User: The target is the molybdopterin synthase catalytic subunit from Pentapetalae.

Target sequence: MNSEDKTLVEIVDENKQIELAKYINYVSAPQAGAIATFSGTTRDTFEGKTVVELRYEAYVPMAIRNLKSICSSARSSWDLHSIAVAHRVGLVPVGETSVFISVSATHRADALDACKFLIDEL

Starting antibody Fv, numbered sequentially along each chain: VH: EVQLVQSGAEVKKPGASVKVSCKASGYVFLWHYMHWVRQAPGQGLEWIGGIDPANGETFYRRKFQGRVTMTADTSTSTVYMELSSLRSEDTAVYYCARTNRFHPYVFNYWGQGTLVTVSS VL: DVQVTQSPSSLSASVGDRVTITCRSSQSALDSNGNNLLSWYLHKPGKAPQLLIYEADDRRSGVPDRFSGSGSGTDFTLTISSLQPEDFATYYCQQYRDGTFTFGQGTKVEIK

Predicted structure:
């Protein structure tokens, strides 16, 4: 079974906002009865800053591998159709989306539980 | 899978320094703060401080200010904690702990711990 | 400084018992968004601590539903509805406030 083949992980350039509909559309399918989504905004201040930075090129292939690994862990626990994760790099202002997660499954419990797993493990 | 692997146990004399390492794997190192928490024998958990590996900024509990230094090596995905002027009460298991991406006020992954013994 | 106190410091219980641990803070755990920045951890000797509950009542994915958290502001409770053999451990609450992480002194749950 190649359900892991329907996994999209993208690193979004600092100067671009994450286009949420793209990832919702990616996970949509006639056989998927549920889509769960999460939009992570730049986190509140621990030290007075809200920053997510990724150094260019030296880290993008590793970031993709690591995000795909977490997505694969979700598939081992729940019966999922598609997963999409988009993570923005560079400085992301407070209130802007730094990461978007979209998960589809036949049943809403699987989609919701897997989405929560991704949130809790990131 | 996320893993935090710490350096081995250390025995030190009072007045010396100790440097403990924590090597991270399985996640994007620069996206998460790394913290250090210790437990002395018969005592509870005590937060020491943390570091933002993206820019090297550190945040220390006031009690440790001036004795602790935390650094990060992005090329090896490793955080270090150095504690100087050791005393017998610094004998403890030292843990590194990573915060959650969305809930940065909780520690969702922990290293295995490093026993530091300060013998008089 | 924030002071976080757990009750009791220790307790003895049998498999199947309902266990309740309280955590009281000298300062509110509520942030500006109305979230309680209070977490619960399980810690066994020789092992790393394990996150159970965050934001007072939200269970980490994979944590059994016999663990539940409640409370707000300064008073919080961890409940284990039916104690299992693997639950004998020391439990810590932890608060974040104003740049500082503060753990309670711990509650040791021992087999009777």

All structures and outcomes here are computational predictions, with no experimental confirmation.

Is it true that VH N100G with VH F102Y would leave binding unaffected?

Model: No, predicted binding drops sharply. In the starting CDR-H3, VH Asn100 hydrogen-bonds to the backbone of target Ile119, Asp120 and Leu122, while VH Phe102 sits among target Phe38, Gly40, Val99, Ile119 and Leu122. With both changed, the antibody cannot be placed reliably, and neither change can be singled out.

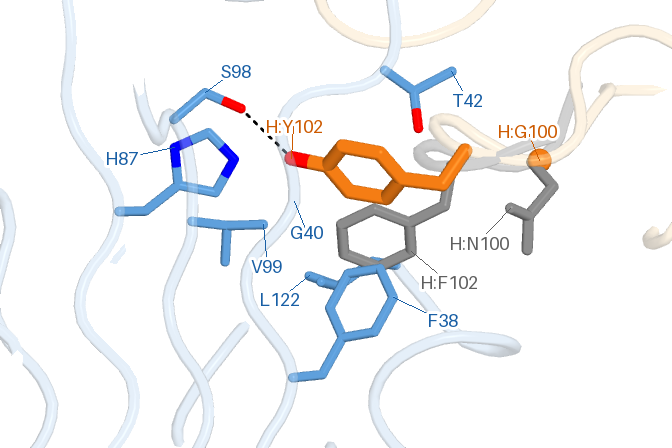
VH N100G and F102Y near target Phe38, Val99 and Leu122, with old side chains gray, new ones orange and target residues blue. Throughout, dashed lines are the polar contacts of just the one model drawn; the text goes by what most predictions agree on, which may be fewer bonds.

User: True or false: relative to the start, VH P104E would favor binding.

Model: True, predicted binding improves, and this becomes the working design. VH Pro104 in CDR-H3 has no lasting contact, and glutamate only grazes target Phe46. Elsewhere, VL Asp31 gains a salt bridge to target Arg43, while VH Glu57 loses one to target Lys49. The benefit may be indirect, perhaps from freeing the loop of proline's constraint.

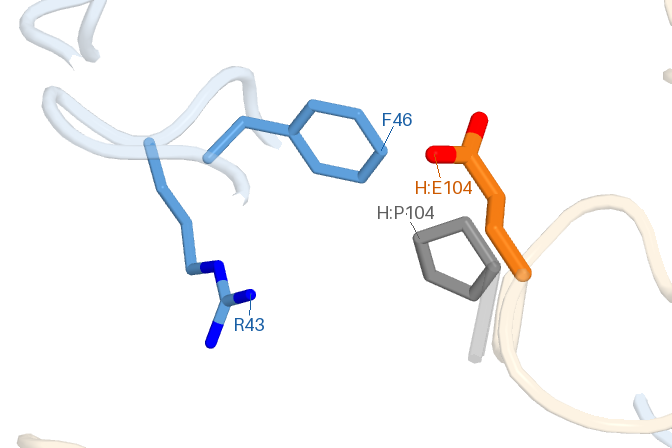
VH P104E with target Arg43 and Phe46.

User: Which direction does binding move with VH F102K?

Model: Steeply downward, in the prediction. VH Phe102 nestles against target Phe38, Val99, Ile101, Ile119 and Leu122, whereas lysine yields no dependable complex. Burying a charge in this hydrophobic pocket is probably costly.

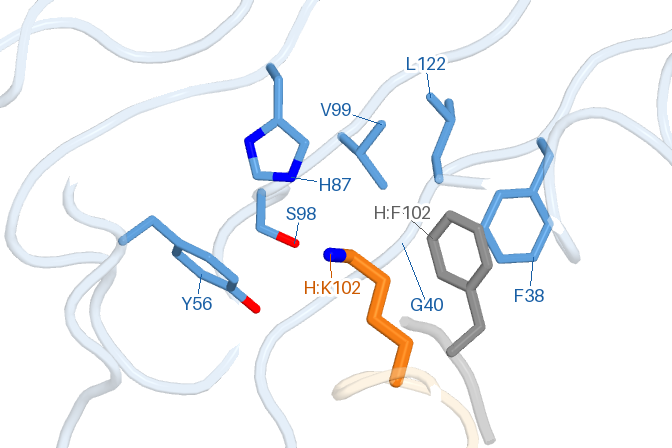
VH F102K with target Phe38, Val99 and Leu122.

User: Does VH N100G alone enhance affinity over the working design?

Model: No, predicted affinity is greatly diminished. Glycine has no side chain to replace the amide's bonds to the backbone of target Ile119, Asp120 and Leu122. The docking becomes uncertain, suggesting that these bonds anchor the loop.

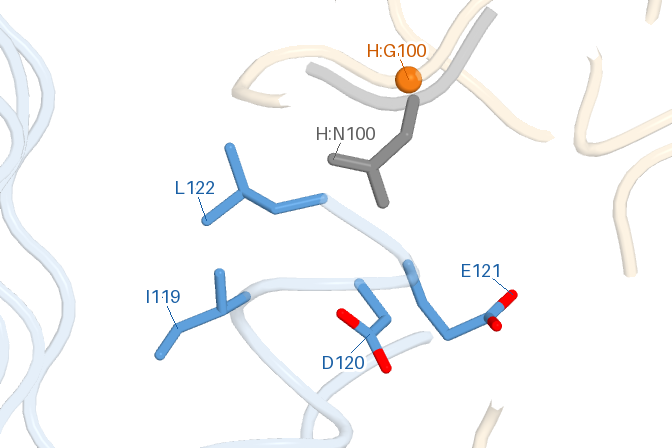
VH N100G with target Ile119 through Leu122.

User: Is binding lost with VH W31F?

Model: No, predicted binding improves, and the change is carried forward. VH Trp31 in CDR-H1 lies against target Tyr56, Ala58, Leu67 and His87 and hydrogen-bonds to the backbone of target Glu57. Phenylalanine gives up that bond and meets target Leu54, His87 and Val89, where the smaller ring may fit better. New packing also appears elsewhere, including VH Arg101 against target Val99.

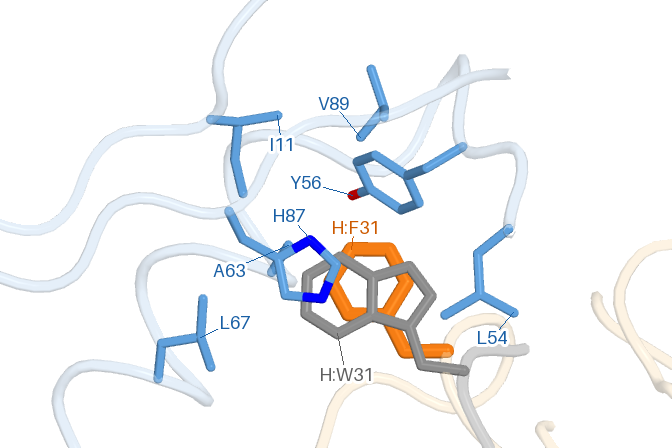
VH W31F with target Leu54, Tyr56, Leu67, His87 and Val89.

User: Assess whether VH D52N with VH H103F is likely to gain or lose affinity.

Model: It is predicted to gain, and both changes join the working design. In CDR-H2, VH Asp52 has no stable contact, and asparagine merely brushes target Val51. In CDR-H3, VH His103 skims target Arg43 and Ile119, while phenylalanine settles against Ile119. That hydrophobic contact is a plausible benefit, but neither change is tested alone.

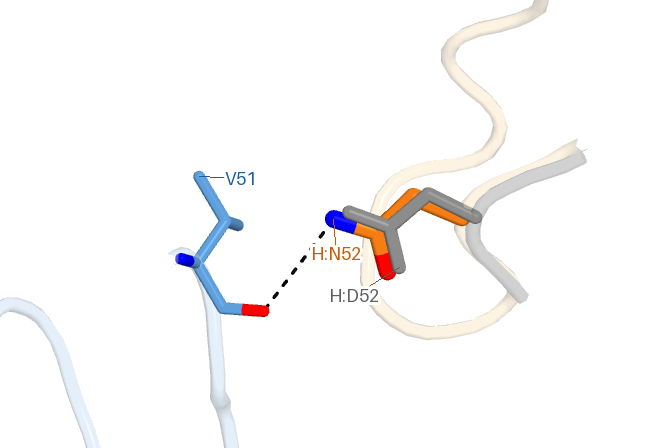
VH D52N with target Val51.

User: Is it true that VH F31W with VL S32D would leave binding unaffected?

Model: No, predicted binding drops. Tryptophan keeps contact with target Ile11 and His87 but trades Val52 and Val89 for Leu54, Ala63 and Leu67. In CDR-L1, aspartate loses the faint contact of VL Ser32 with target Asp44 and Thr45. The result agrees with the earlier preference for VH Phe31, though an acid near target Asp44 could also contribute.

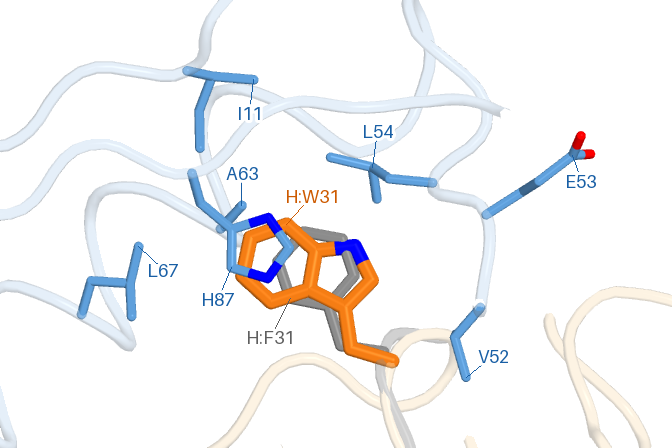
VH F31W with target Ile11, Val52, Leu54, Leu67 and His87.

User: True or false: relative to the working design, VH V28T would favor binding.

Model: False; predicted binding is about the same, so valine stays. Both similarly sized side chains rest on target Ala63 from CDR-H1. Threonine adds a hydrogen bond to target Asn66, which may only repay the cost of taking its hydroxyl out of water.

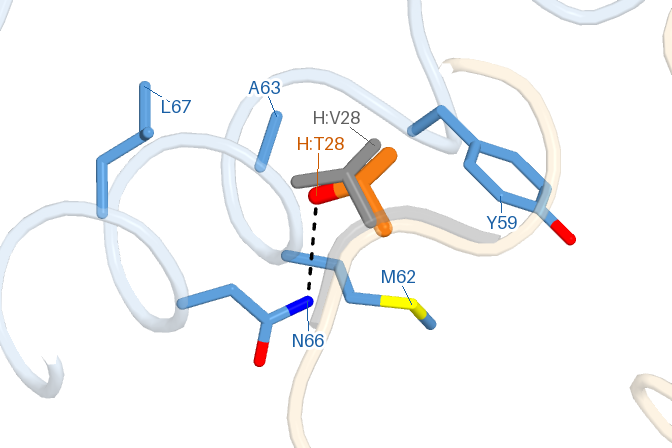
VH V28T with target Ala63 and Asn66.

User: Which direction does binding move with VL R60K?

Model: Downward, as modelled. In CDR-L2, both residues lie against target Asp120 and form a salt bridge with target Glu121, and VH Glu104 even gains a hydrogen bond to target Thr50. The contacts do not explain the decline.

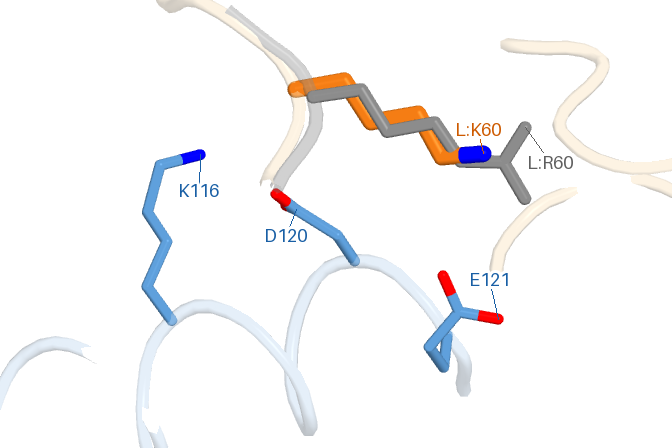
VL R60K with target Asp120 and Glu121.

User: Does the design with VH N100R and VH N108H show enhanced affinity?

Model: No, computed affinity is much diminished. Both CDR-H3 asparagines hydrogen-bond to the backbone of target Asp120 and Leu122, with VH Asn100 also reaching target Ile119. Their replacements give no trustworthy arrangement. Larger side chains may crowd this network, but their separate effects are unknown.

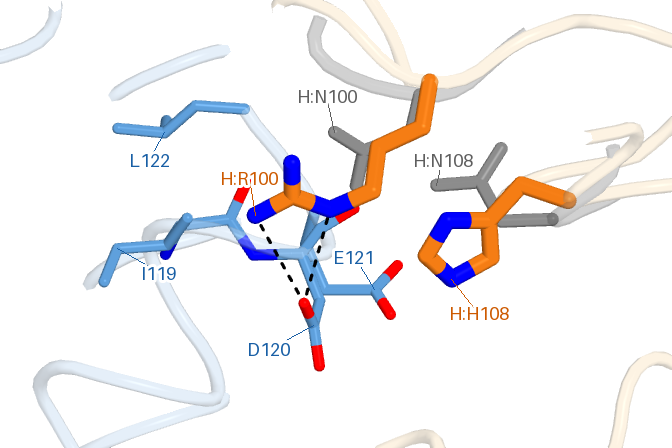
VH N100R and N108H with target Ile119 through Leu122.

User: Is binding lost with VH F102Y alone?

Model: Yes, predicted binding declines steeply. Tyrosine keeps target Phe38 and Gly40 but leaves Val99, Ile101, Ile119 and Leu122 for Thr41 and a hydrogen bond to Arg43. Neighboring VH Arg101 also loses its hold on target Ser98 and Val99. The hydroxyl seems unwelcome in the nonpolar pocket, displacing the ring.

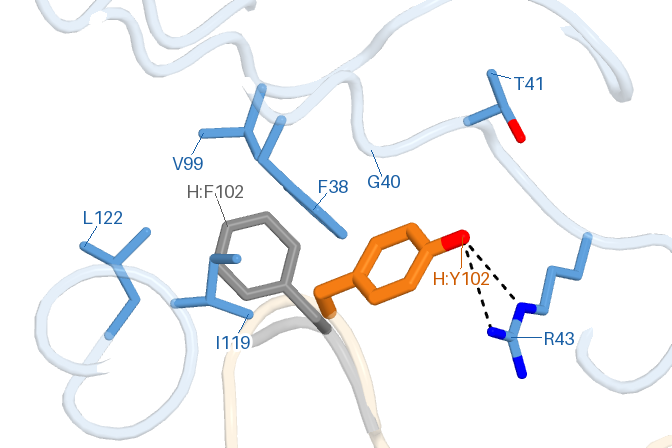
VH F102Y with target Phe38, Arg43, Val99 and Ile119.

User: Assess whether VH N100G is likely to gain or lose affinity in the current working design.

Model: It is predicted to lose heavily again. The bonds to the backbone of target Ile119, Asp120 and Leu122 give way to a glancing contact with Leu122, and VH Asn108 loses its own bond to that residue. The improvements elsewhere apparently cannot replace this anchor.

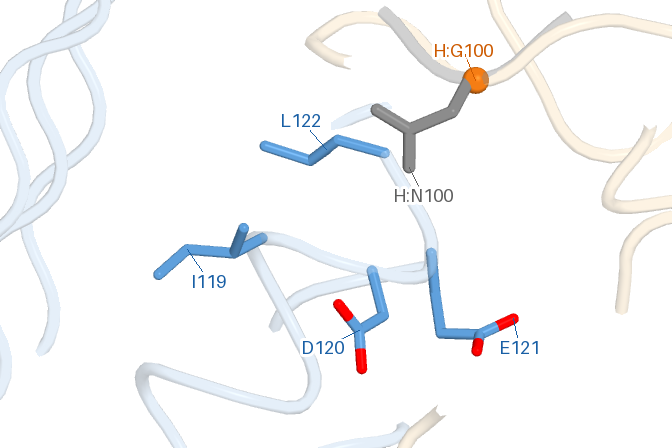
VH N100G with target Ile119, Asp120, Glu121 and Leu122.

User: Is it true that VH R101W would leave binding unaffected?

Model: No, binding is expected to drop. At this CDR-H3 position, tryptophan preserves arginine's packing against target His87, Val99 and Leu122 and its hydrogen bonds to Ser98 and the Leu122 backbone. It also reaches target Val51, but lacks the hydrogen bond to His87 and the positive charge, either of which may matter more than added packing.

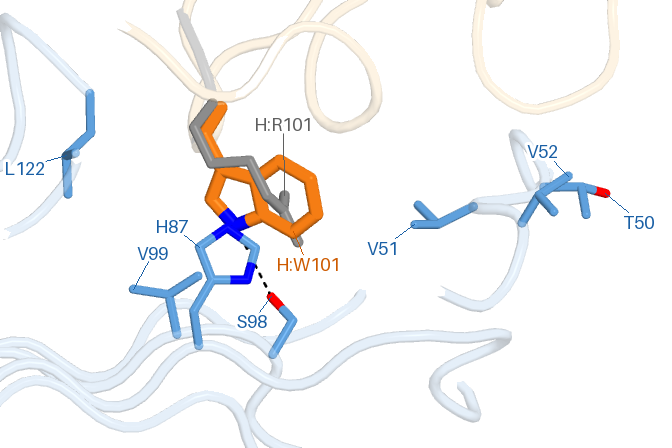
VH R101W with target Val51, His87, Ser98 and Leu122.

User: True or false: VL R60Y would favor binding.

Model: False; it strongly disfavors predicted binding. Tyrosine hydrogen-bonds to target Glu121 and the Asp120 backbone, but the salt bridge disappears. VH Tyr109 also stops packing against target Glu121, and VH Asn108 loses its bond to target Leu122. Since lysine also falls short, arginine's charge and shape probably both count.

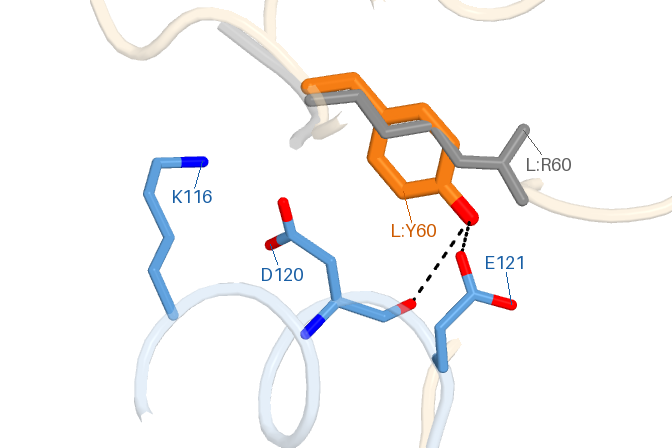
VL R60Y with target Lys116, Asp120 and Glu121.

User: Which direction does binding move with VH A54K and VL S61M?

Model: Far downward, by prediction. In CDR-H2, VH Ala54 hardly reaches target Val51, while lysine leans on target Val52. In CDR-L2, VL Ser61 fits against target Lys116, Phe117 and Asp120. Methionine adds target Trp78 and Asp113 and stops packing against Asp120, though the backbone hydrogen bond survives. Extra bulk may strain the fit, but either change could be responsible.

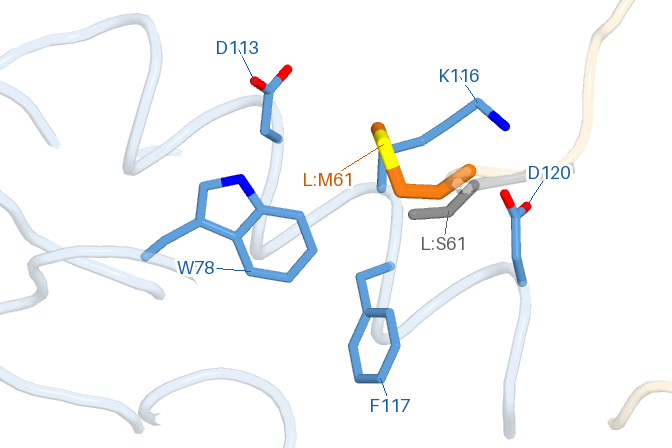
VL S61M with target Trp78, Asp113, Lys116, Phe117 and Asp120.

User: Does VH N108Y enhance affinity over the working design?

Model: No, modelled affinity is greatly diminished. Tyrosine packs against and hydrogen-bonds to target Asp120, but gives up asparagine's bonds to the Asp120 and Leu122 backbone. VH Arg98 also lets go of target Glu121 and Leu122, and VH Asn100 of Leu122, so the large ring appears to disrupt its neighbors.

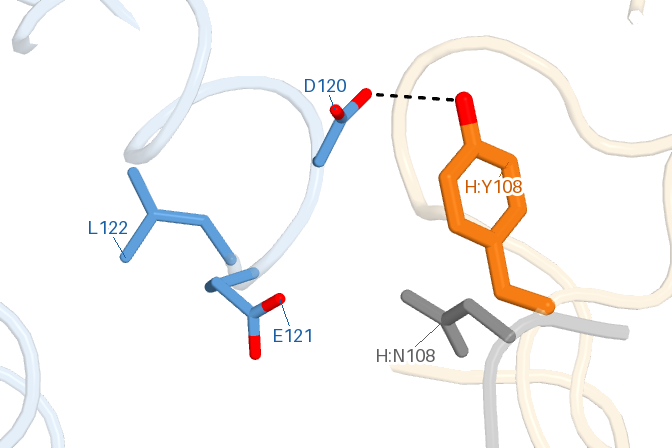
VH N108Y with target Asp120, Glu121 and Leu122.

User: Is binding lost with VH N108G?

Model: Yes, predicted binding falls sharply. Glycine makes no persistent contact in place of asparagine's hydrogen bonds, and VH Asn100 loses its bonds to target Ile119 and Leu122. With both larger and smaller replacements faring badly, the two asparagines probably work as a mutually supporting pair.

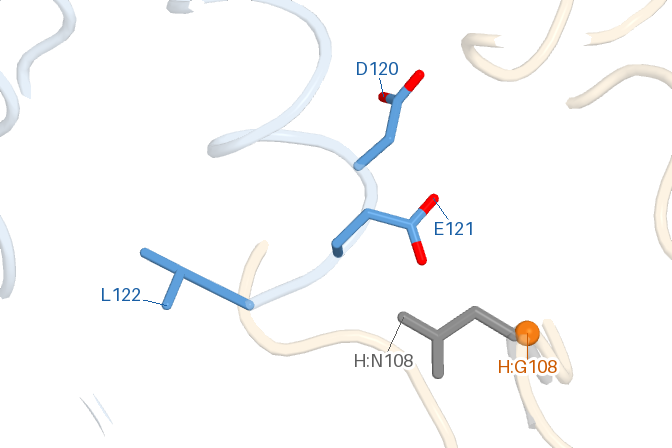
VH N108G with target Asp120, Glu121 and Leu122.

User: Which design is best overall?

Model: The working design with VH W31F, D52N, H103F and P104E, and VL unchanged. It is predicted to bind far better than the start, with a confidently modelled interface.

Final sequence: VH: EVQLVQSGAEVKKPGASVKVSCKASGYVFLFHYMHWVRQAPGQGLEWIGGINPANGETFYRRKFQGRVTMTADTSTSTVYMELSSLRSEDTAVYYCARTNRFFEYVFNYWGQGTLVTVSS VL: DVQVTQSPSSLSASVGDRVTITCRSSQSALDSNGNNLLSWYLHKPGKAPQLLIYEADDRRSGVPDRFSGSGSGTDFTLTISSLQPEDFATYYCQQYRDGTFTFGQGTKVEIK

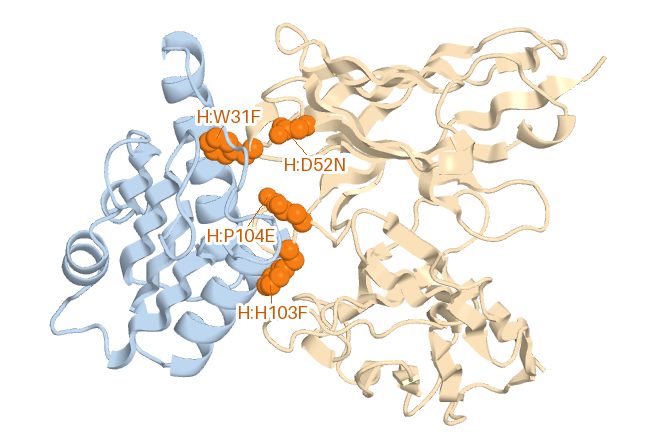
The whole final complex, with the target pale blue, the binder pale orange and side chains that differ from the start as orange spheres.

User: What does this target want from a binder?

Model: The predictions favor a CDR-H3 that combines precise hydrogen bonding with hydrophobic packing. Short amides at VH Asn100 and Asn108, alongside VH Arg98, hold the target backbone from Ile119 to Leu122. VH Phe102 supplies a nonpolar ring for the pocket around target Phe38, Val99 and Ile119, and VH Arg101 bonds to target His87 and Ser98. In VL, Arg60 is preferred opposite target Glu121.

Around that core, they favor phenylalanine over tryptophan at VH 31, glutamate over proline at VH 104, and VH Asn52 and Phe103 taken together. They disfavor a charge or hydroxyl at VH 102, shrinking or enlarging the anchoring asparagines, replacing VH Arg101 or VL Arg60, and jointly enlarging VH Ala54 and VL Ser61. In these predictions, extra contacts do not make up for disturbing the core.